The target is a TIGR01741 family protein from Thermoactinomycetaceae.

Target sequence: MDHPKLDSIYQSIAQTVIEMIPEEWTKVYVYGELMDGVQSTYFYYYPTANEEPVQIFDIPELFEVDEEEFDQLRDQLDEHLENLRNEFKQSGHEPWSTFTMVFDHLGKFKAEYGYEDLSKTDHYDRMIIWEYKYLGLVPKSNFGRDILEEYLKETEGKAID

Starting minibinder sequence: MIEEELAEIVLNAVSEEQIEKAKEIMEGKEDLVDPMEVIKRVLKKFDEGNVNALDELSEDELAAVIVYLKKHYRVIN

In silico complex, binder last:
């Protein structure tokens, strides 16, 4: 593993996300899933003035952003995650399927990788679980809450395979 | 079929004009159609051999799916 290259990519991810956030913030949670042909990347951030996190998809609805410029930044973020995964492949490591990066306004960060087979679960289910595990979020919809409730039953009653 | 494969199929098949029309259809209706429930139903129907599962969707359901998939996914060429 080439740590200077990884550090450069982590820096690029953070810089791109920060450019997308149109207000002061204290903490950011980035999530990505990559497989051949398609990827899904999103983040939440905590505004300095608010206890409620803001999801990337809500930013254009809450703020007057240039949509073309915002979409270009989303493309750049996706490219950074793709570059990160390619670095794992080129270094001879198993390419991850999921990526989580958490960073704060003081410069602290951590990165985590997952290797689960994405074809065995639904994207929405993974999103609900990730939001709960990292942010403590409970879905507002009954459909989402039922998914989370099933996960919690499995975690409380038996080990998750 | 999985949601990611559906996203690739749908997003490669729709134009930017069709995506904008879907957004217009869903304006003010976001609470009326849950795209995640629709997608799970479509994927199940595909697994059961129903190759026309997308064609069976209402205009509102299809629009909701297009908007959701465009929001959540990027196709890698």
């Amino acid at each position: 593993m080439d740590h200077p290259k990884l550090d450069s990519i982590y820096q690029s991810i953070a810089q791109t996300v920060i450019e997308m956030i149109p207000e002061e913030w204290t903490k950011v949670y980035v999530y990505g899933e990559l497989m051949d042909g398609v990827q899904s990347t999103y983040f939440y951030y905590y505004p300095t003035a608010n206890e409620e996190p803001v999801q990337i998809f809500d930013i254009p609805e809450l703020f007057e952003v240039d949509e073309e410029e915002f979409d270009q930044l989303r493309d750049q973020l996706d490219e950074h995650l793709e570059n990160l995964r390619n670095e794992f492949k080129q270094s001879g490591h198993e390419p991850w399927s999921t990526f989580t990066m958490v960073f704060d306004h003081l410069g602290k960060f951590k990165a985590e990788y997952g290797y689960e087979d994405l074809s065995k679960t639904d994207h929405y289910d993974r999103m609900i679980i990730w939001e709960y595990k990292y942010l403590g979020l409970v879905p507002k919809s009954n459909f989402g809450r039922d998914i989370l409730e099933e996960y919690l039953k499995e975690t409380e009653g038996k080990a998750i395979d | 079929m999985i949601e990611e494969e559906l996203a690739e199929i749908v997003l490669n098949a729709v134009s930017e004009e069709q995506i904008e029309k879907a957004k217009e259809i869903m304006e003010g209706k976001e609470d009326l159609v849950d795209p995640m429930e629709v997608i799970k139903r479509v994927l199940k129907k595909f697994d059961e051999g129903n190759v026309n599962a997308l064609d069976e969707l209402s205009e509102d359901e299809l629009a909701a799916v297009i908007v959701y998939l465009k929001k959540h996914y990027r196709v890698i060429n």

Every structure and effect described here comes from computational prediction, and no binding has been measured.

What happens if the starting binder, our first template, takes p.Met36Thr and p.Ile76Leu? Met36, in its third helix, rests on target Tyr124 and Phe143. Ile76, in its tail, lies along target Gly37, Val38 and Gln39, with a backbone hydrogen bond to Gly37.

Result: Computed binding goes up, and this candidate becomes the template. Thr36 touches the same rings, while Leu76 keeps the hydrogen bond but leaves Gln39. These contacts explain neither the gain nor which mutation supplies it.

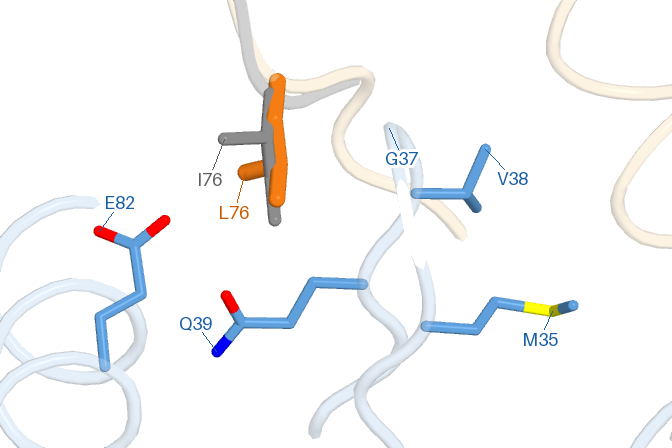
The p.Ile76Leu site near target Gly37, Val38 and Gln39, with the old side chain gray, the new one orange and target residues blue. The close-ups each come from a single predicted structure, whose polar contacts are dashed; a bond that most other predictions lack is treated as absent in the text.

How do p.Glu4Leu and p.Lys71Ser fare? Binder Glu4, in the first helix, touches target Met35 and Val38 and forms a salt bridge with Arg126, close to the like-charged Glu33. Binder Lys71, in the fourth helix, leans on target Phe57 and makes a backbone hydrogen bond with target Arg74.

Result: Predicted affinity falls, so the template stays. Ser71 preserves both interactions. Leu4 touches target Met35 and Leu118 but cannot pair with Arg126, which is the likelier cost.

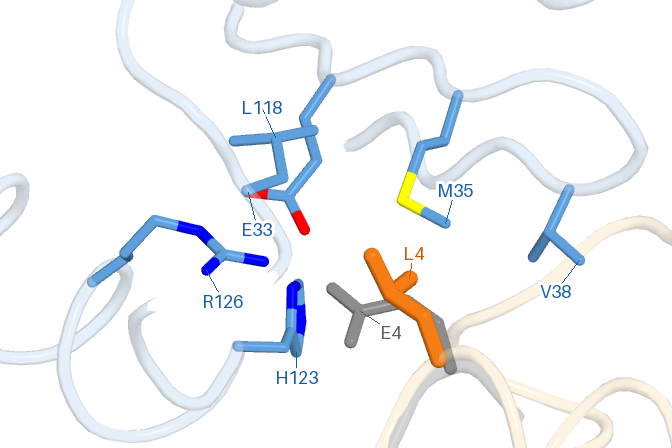
The p.Glu4Leu site with target Glu33, Met35, Leu118 and Arg126.

What about p.Asp34Phe with p.Thr36Met? Binder Asp34, in a loop, only grazes target Ser141 and Phe143, while Thr36 contacts target Tyr124 and Phe143.

Result: Computed binding holds about level, and neither mutation is kept. Met36 has the same partners, and Phe34 merely brushes Ser141, so the added ring apparently finds little to cover.

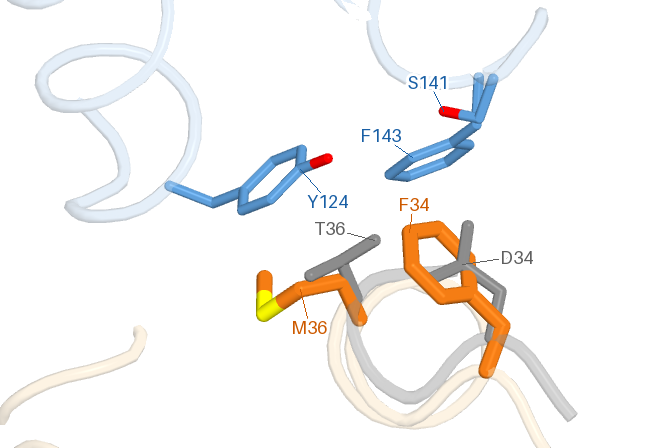
The p.Thr36Met and p.Asp34Phe sites beside target Tyr124, Ser141 and Phe143.

What follows from p.Glu3Gln and p.Arg74Asp? Binder Glu3 rests against target His123. Binder Arg74, in the tail, pairs backbones with target Gln39, forms a salt bridge with Asp75, and touches Asp78 and the target's own Arg74.

Result: Predicted affinity falls sharply, and the pair is dropped. The candidate cannot be placed reliably, so its contacts are unknown. An aspartate facing two target aspartates would plausibly be repelled, though Gln3 may share the blame.

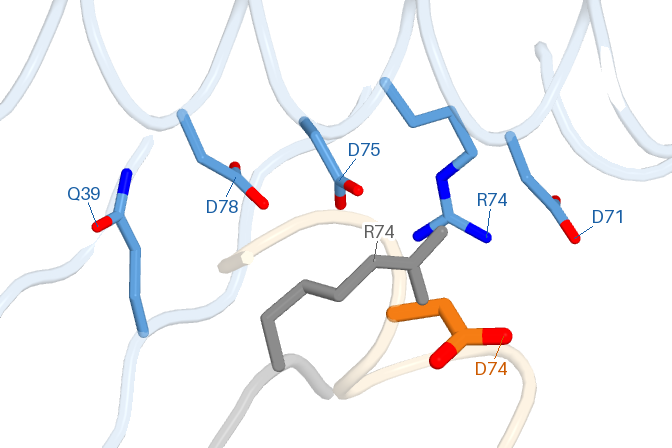
The p.Arg74Asp variant laid onto the template's pose, near target Gln39, Asp75 and Asp78.

And p.Arg74Met alone, replacing the binder's salt bridge partner for target Asp75 with a long, neutral side chain?

Result: Computed binding goes down steeply, and arginine stays. Met74 keeps the backbone bond to target Gln39 and touches Asp75 and Asp78, but the salt bridge is gone. This acidic patch seems to need positive charge as well as contact.

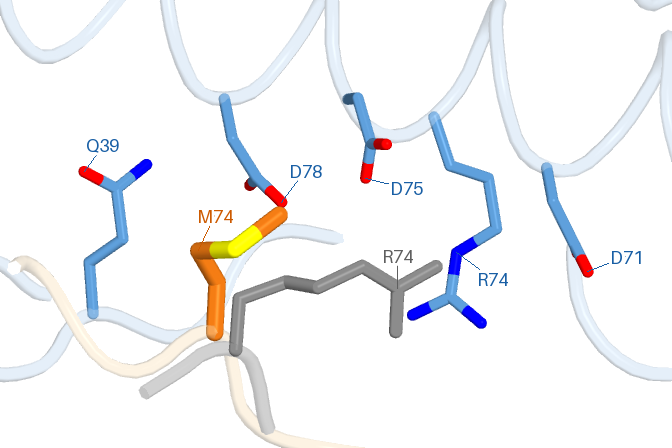
The p.Arg74Met site among target Gln39, Arg74, Asp75 and Asp78.

Does p.Ile2Leu make a difference? Ile2, just before the binder's first helix, sits against target Met35 and Ser119.

Result: Predicted affinity is essentially unchanged, as is the template. Leu2 has the same neighbours, and new hydrogen bonds from binder Glu3 and Tyr73 to target His123 bring no evident benefit. Either hydrophobic shape seems to fit.

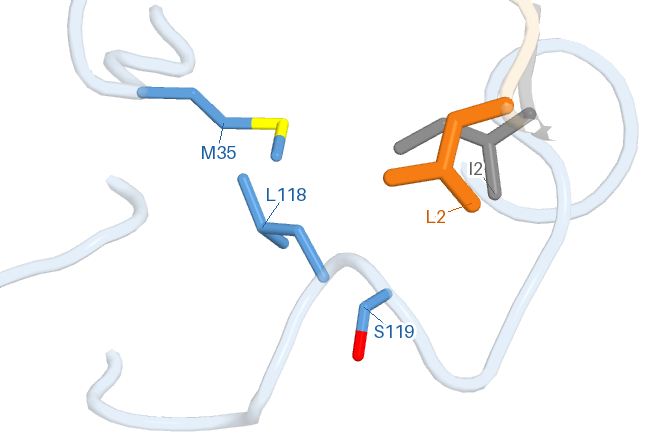
The p.Ile2Leu site with target Met35, Leu118 and Ser119.

Where do p.Glu37Leu and p.Arg74Gln lead? Binder Glu37, in the third helix, touches target Phe143, and binder Arg74 pairs with target Asp75.

Result: There is a large fall in predicted affinity, and no dependable bound arrangement emerges. Both mutations are discarded. Glutamine, like methionine, lacks the charge for Asp75, which could be explanation enough; the effect of Leu37 remains unknown.

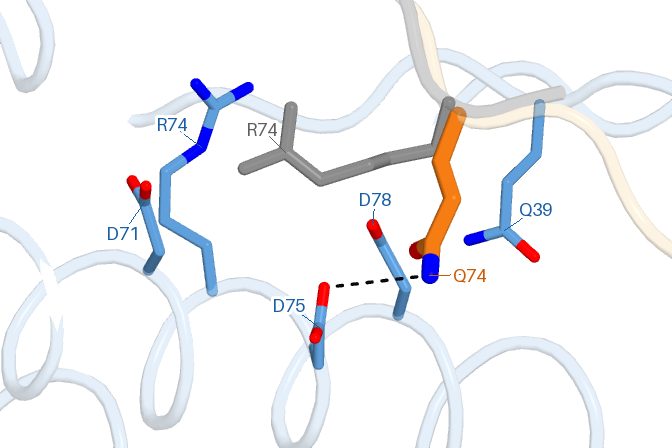
The p.Arg74Gln site near target Gln39, Asp75 and Asp78.

What does p.Thr36Glu do, where the binder's threonine meets target Tyr124 and Phe143?

Result: Predicted affinity rises, and Glu36 enters the template. It touches the same two rings, while binder Glu3 now lies near the like-charged target Asp122. A single mutation earns this gain, but the contacts do not reveal why.

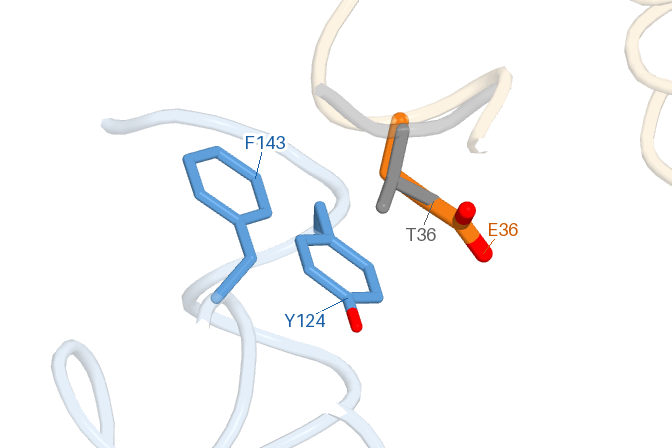
The p.Thr36Glu site against target Tyr124 and Phe143.

How does the binder respond to p.Lys40Thr and p.Lys71Leu? Its Lys40, in the third helix, forms salt bridges with target Asp122 and Asp125 and touches Phe143. Its Lys71 rests on target Phe57.

Result: Computed binding goes down, so both lysines remain. Leu71 reproduces the old contacts, including the backbone bond. Thr40 still touches Phe143, but short, neutral threonine gives up the salt bridges, probably the main loss.

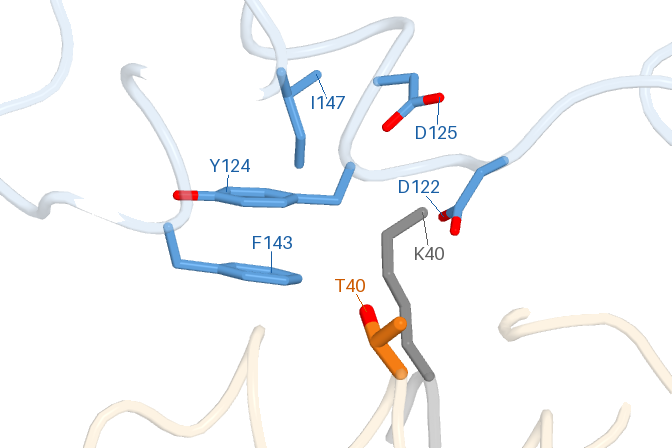
The p.Lys40Thr site with target Asp122, Asp125 and Phe143.

What comes of p.Ala63Ser with p.Tyr73Phe? Binder Ala63, in the fourth helix, has no lasting contact with the target. Binder Tyr73, in the tail, nestles against target Val38, Ser40 and His123.

Result: Up goes computed binding, and both mutations are carried forward. Phe73 keeps those partners, and Ser63 remains out of contact. Binder Glu3 gains a hydrogen bond to the backbone of target Tyr124 and moves away from Asp122, while binder His72 reaches target Met127. Shedding the hydroxyl may let the ring settle better, although Ser63 could contribute indirectly.

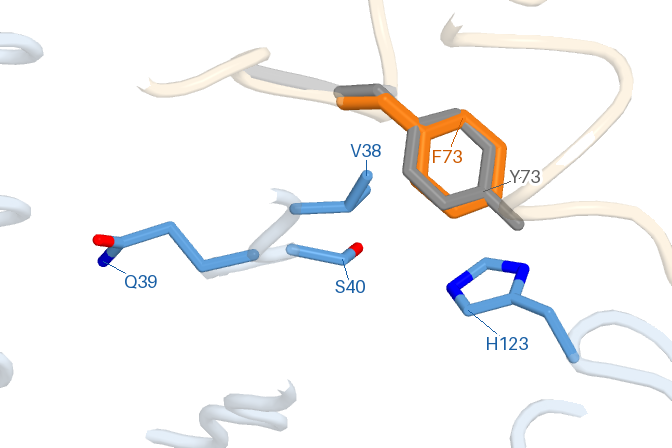
The p.Tyr73Phe site among target Val38, Ser40 and His123.

What if p.Leu76Ile restores the original residue? Binder Leu76 currently touches target Gly37 and Gln39 and pairs backbones with Gly37.

Result: Computed binding scarcely moves, and leucine stays. Ile76 retains these interactions and adds target Val38, so an extra contact need not mean stronger predicted binding.

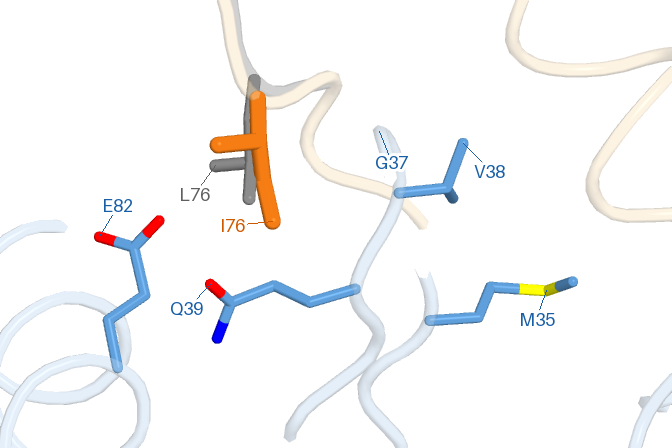
The p.Leu76Ile site along target Gly37, Val38 and Gln39.

What is the effect of shortening two side chains with p.Glu4Asp and p.Leu76Val? Binder Glu4 touches target Met35 and Val38 and pairs with Arg126, while Leu76 lies on target Gly37 and Gln39.

Result: Predicted affinity rises, making this candidate the template. Asp4 leaves Val38, keeps the salt bridge and adds a hydrogen bond to the backbone of target His123. Val76 picks up Val38. Binder Glu3 now touches target Asp122 and makes a backbone hydrogen bond with it, and binder Glu8 shifts from Val38 to Gly37. The shorter acid may seat the first helix more snugly, but the two mutations cannot be credited separately.

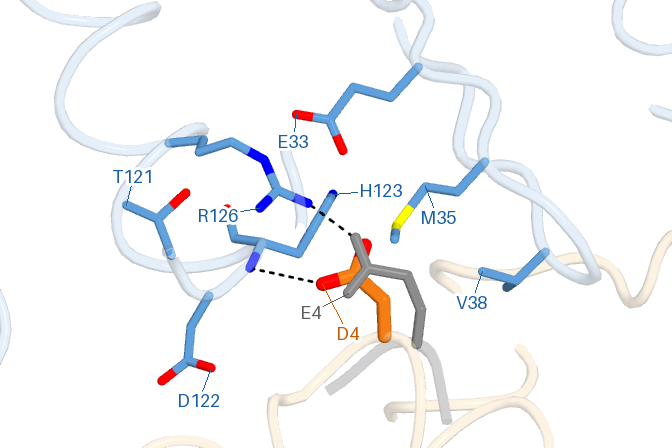
The p.Glu4Asp site with target Glu33, Met35, His123 and Arg126.

How about p.Glu36Thr and p.Phe73Lys? Binder Glu36 touches target Tyr124 and Phe143, and Phe73 sits against target Val38, Ser40 and His123.

Result: Computed binding goes down a long way, and the template stands. Lys73 loses Ser40 and brings a positive charge near target Arg126, while binder Asp4 loses its bond to His123. Repulsion and the missing ring probably both hurt. Thr36 keeps its contacts, but it also undoes an earlier gain.

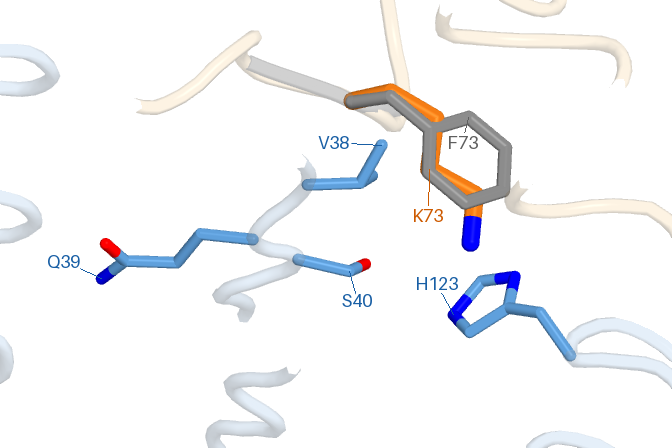
The p.Phe73Lys site beside target Val38, Ser40 and His123.

What do p.Asp4Ser and p.Val75Gln bring? Binder Asp4 engages target Met35, His123 and Arg126, whereas Val75, in the tail, only skims target Gly37 and Val38.

Result: Predicted affinity falls heavily, and neither is adopted. Gln75 is as peripheral as valine was. Ser4 just grazes Met35 and Val38, with neither salt bridge nor hydrogen bond. As with leucine here, losing the acid is the likely cause.

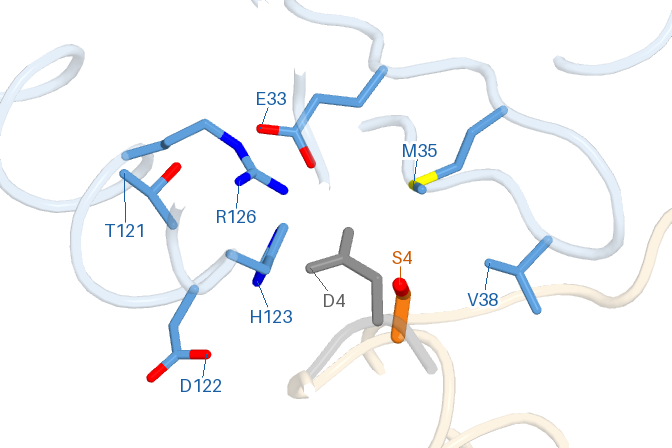
The p.Asp4Ser site with target Met35, Val38, His123 and Arg126.

What does p.Glu3Leu change? Binder Glu3 lies against target His123 and the like-charged Asp122, makes a backbone hydrogen bond with Asp122, and hydrogen bonds to the backbones of His123 and Tyr124.

Result: Computed binding goes down markedly, so glutamate stays. Leu3 keeps the Asp122 bond and still touches His123, but its side chain cannot accept hydrogen bonds. Those lost to His123 and Tyr124 evidently outweigh any relief from charge repulsion.

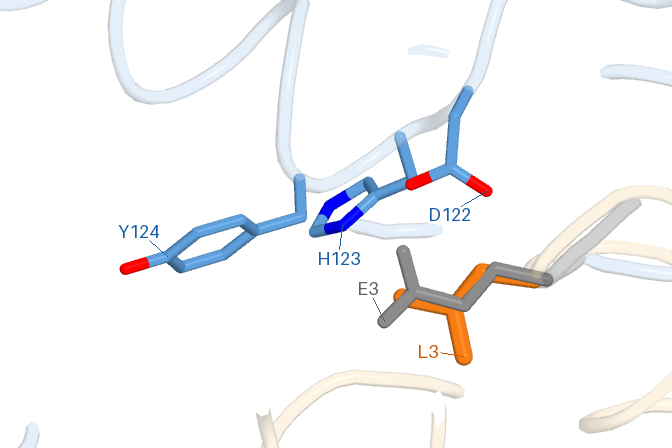
The p.Glu3Leu site next to target Asp122, His123 and Tyr124.

Does p.Lys71Arg matter, where the binder's lysine leans on target Phe57 and makes a backbone hydrogen bond with target Arg74?

Result: Predicted affinity stays about the same, and lysine is retained. Arg71 keeps both interactions, as serine and leucine did, suggesting that they depend little on side-chain identity. Elsewhere, binder Ile2 slips off target Met35.

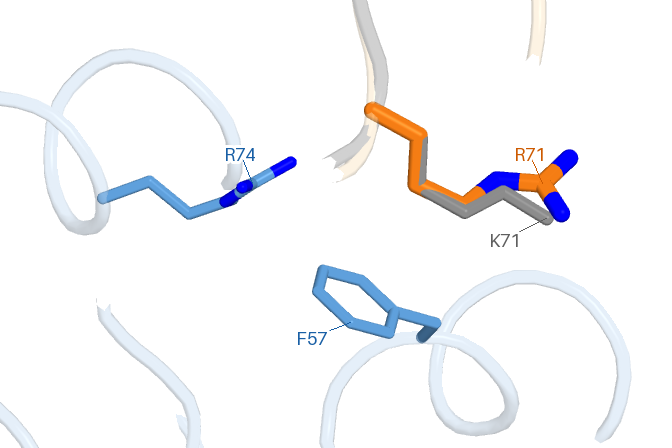
The p.Lys71Arg site beside target Phe57 and Arg74.

How do p.Arg74Asn and p.Val76Leu play out? Binder Arg74 now forms salt bridges with both target Asp75 and Asp78, and Val76 lies along target Gly37, Val38 and Gln39.

Result: Predicted affinity falls far below the template's, and both are set aside. Leu76 keeps valine's contacts. Asn74 retains the backbone bond to Gln39 and hydrogen bonds to Asp78, apparently a poor substitute for charge pairing. Binder Glu3 also stops packing against target His123.

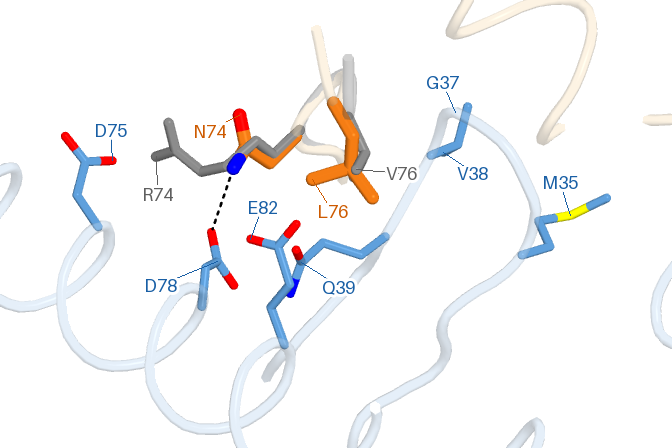
The p.Val76Leu and p.Arg74Asn sites with target Gly37, Gln39, Asp75 and Asp78.

The best design overall is therefore the standing template, carrying p.Glu4Asp, p.Met36Glu, p.Ala63Ser, p.Tyr73Phe and p.Ile76Val. Its predicted affinity is far above that of the start, and its interface is modelled with confidence.

Final sequence: MIEDELAEIVLNAVSEEQIEKAKEIMEGKEDLVDPEEVIKRVLKKFDEGNVNALDELSEDELSAVIVYLKKHFRVVN

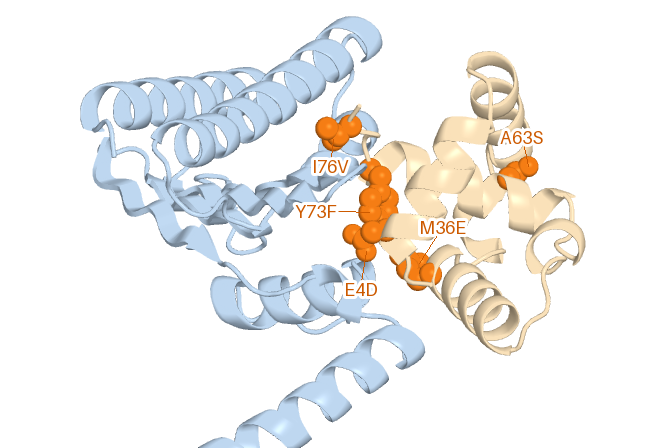
The whole final complex, with the target pale blue, the binder pale orange and side chains that differ from the start as orange spheres.

So what does this target want? The predictions favor arginine at binder position 74, facing target Asp75 and Asp78, and glutamate at 3, bonding to the backbone of target His123 and Tyr124. They favor glutamate over threonine at 36, against target Tyr124 and Phe143. On evidence from paired mutations, they also favor an acid at 4 for target Arg126, lysine at 40 for target Asp122 and Asp125, and phenylalanine at 73. The binder's tail should keep its backbone bonds to target Gly37 and Gln39, with a branched hydrophobic residue at 76. Positions 2 and 71 appear to tolerate conservative swaps. The changes to avoid are neutralizing positions 3, 4, 40 or 74, making 74 acidic, and putting a positive charge at 73.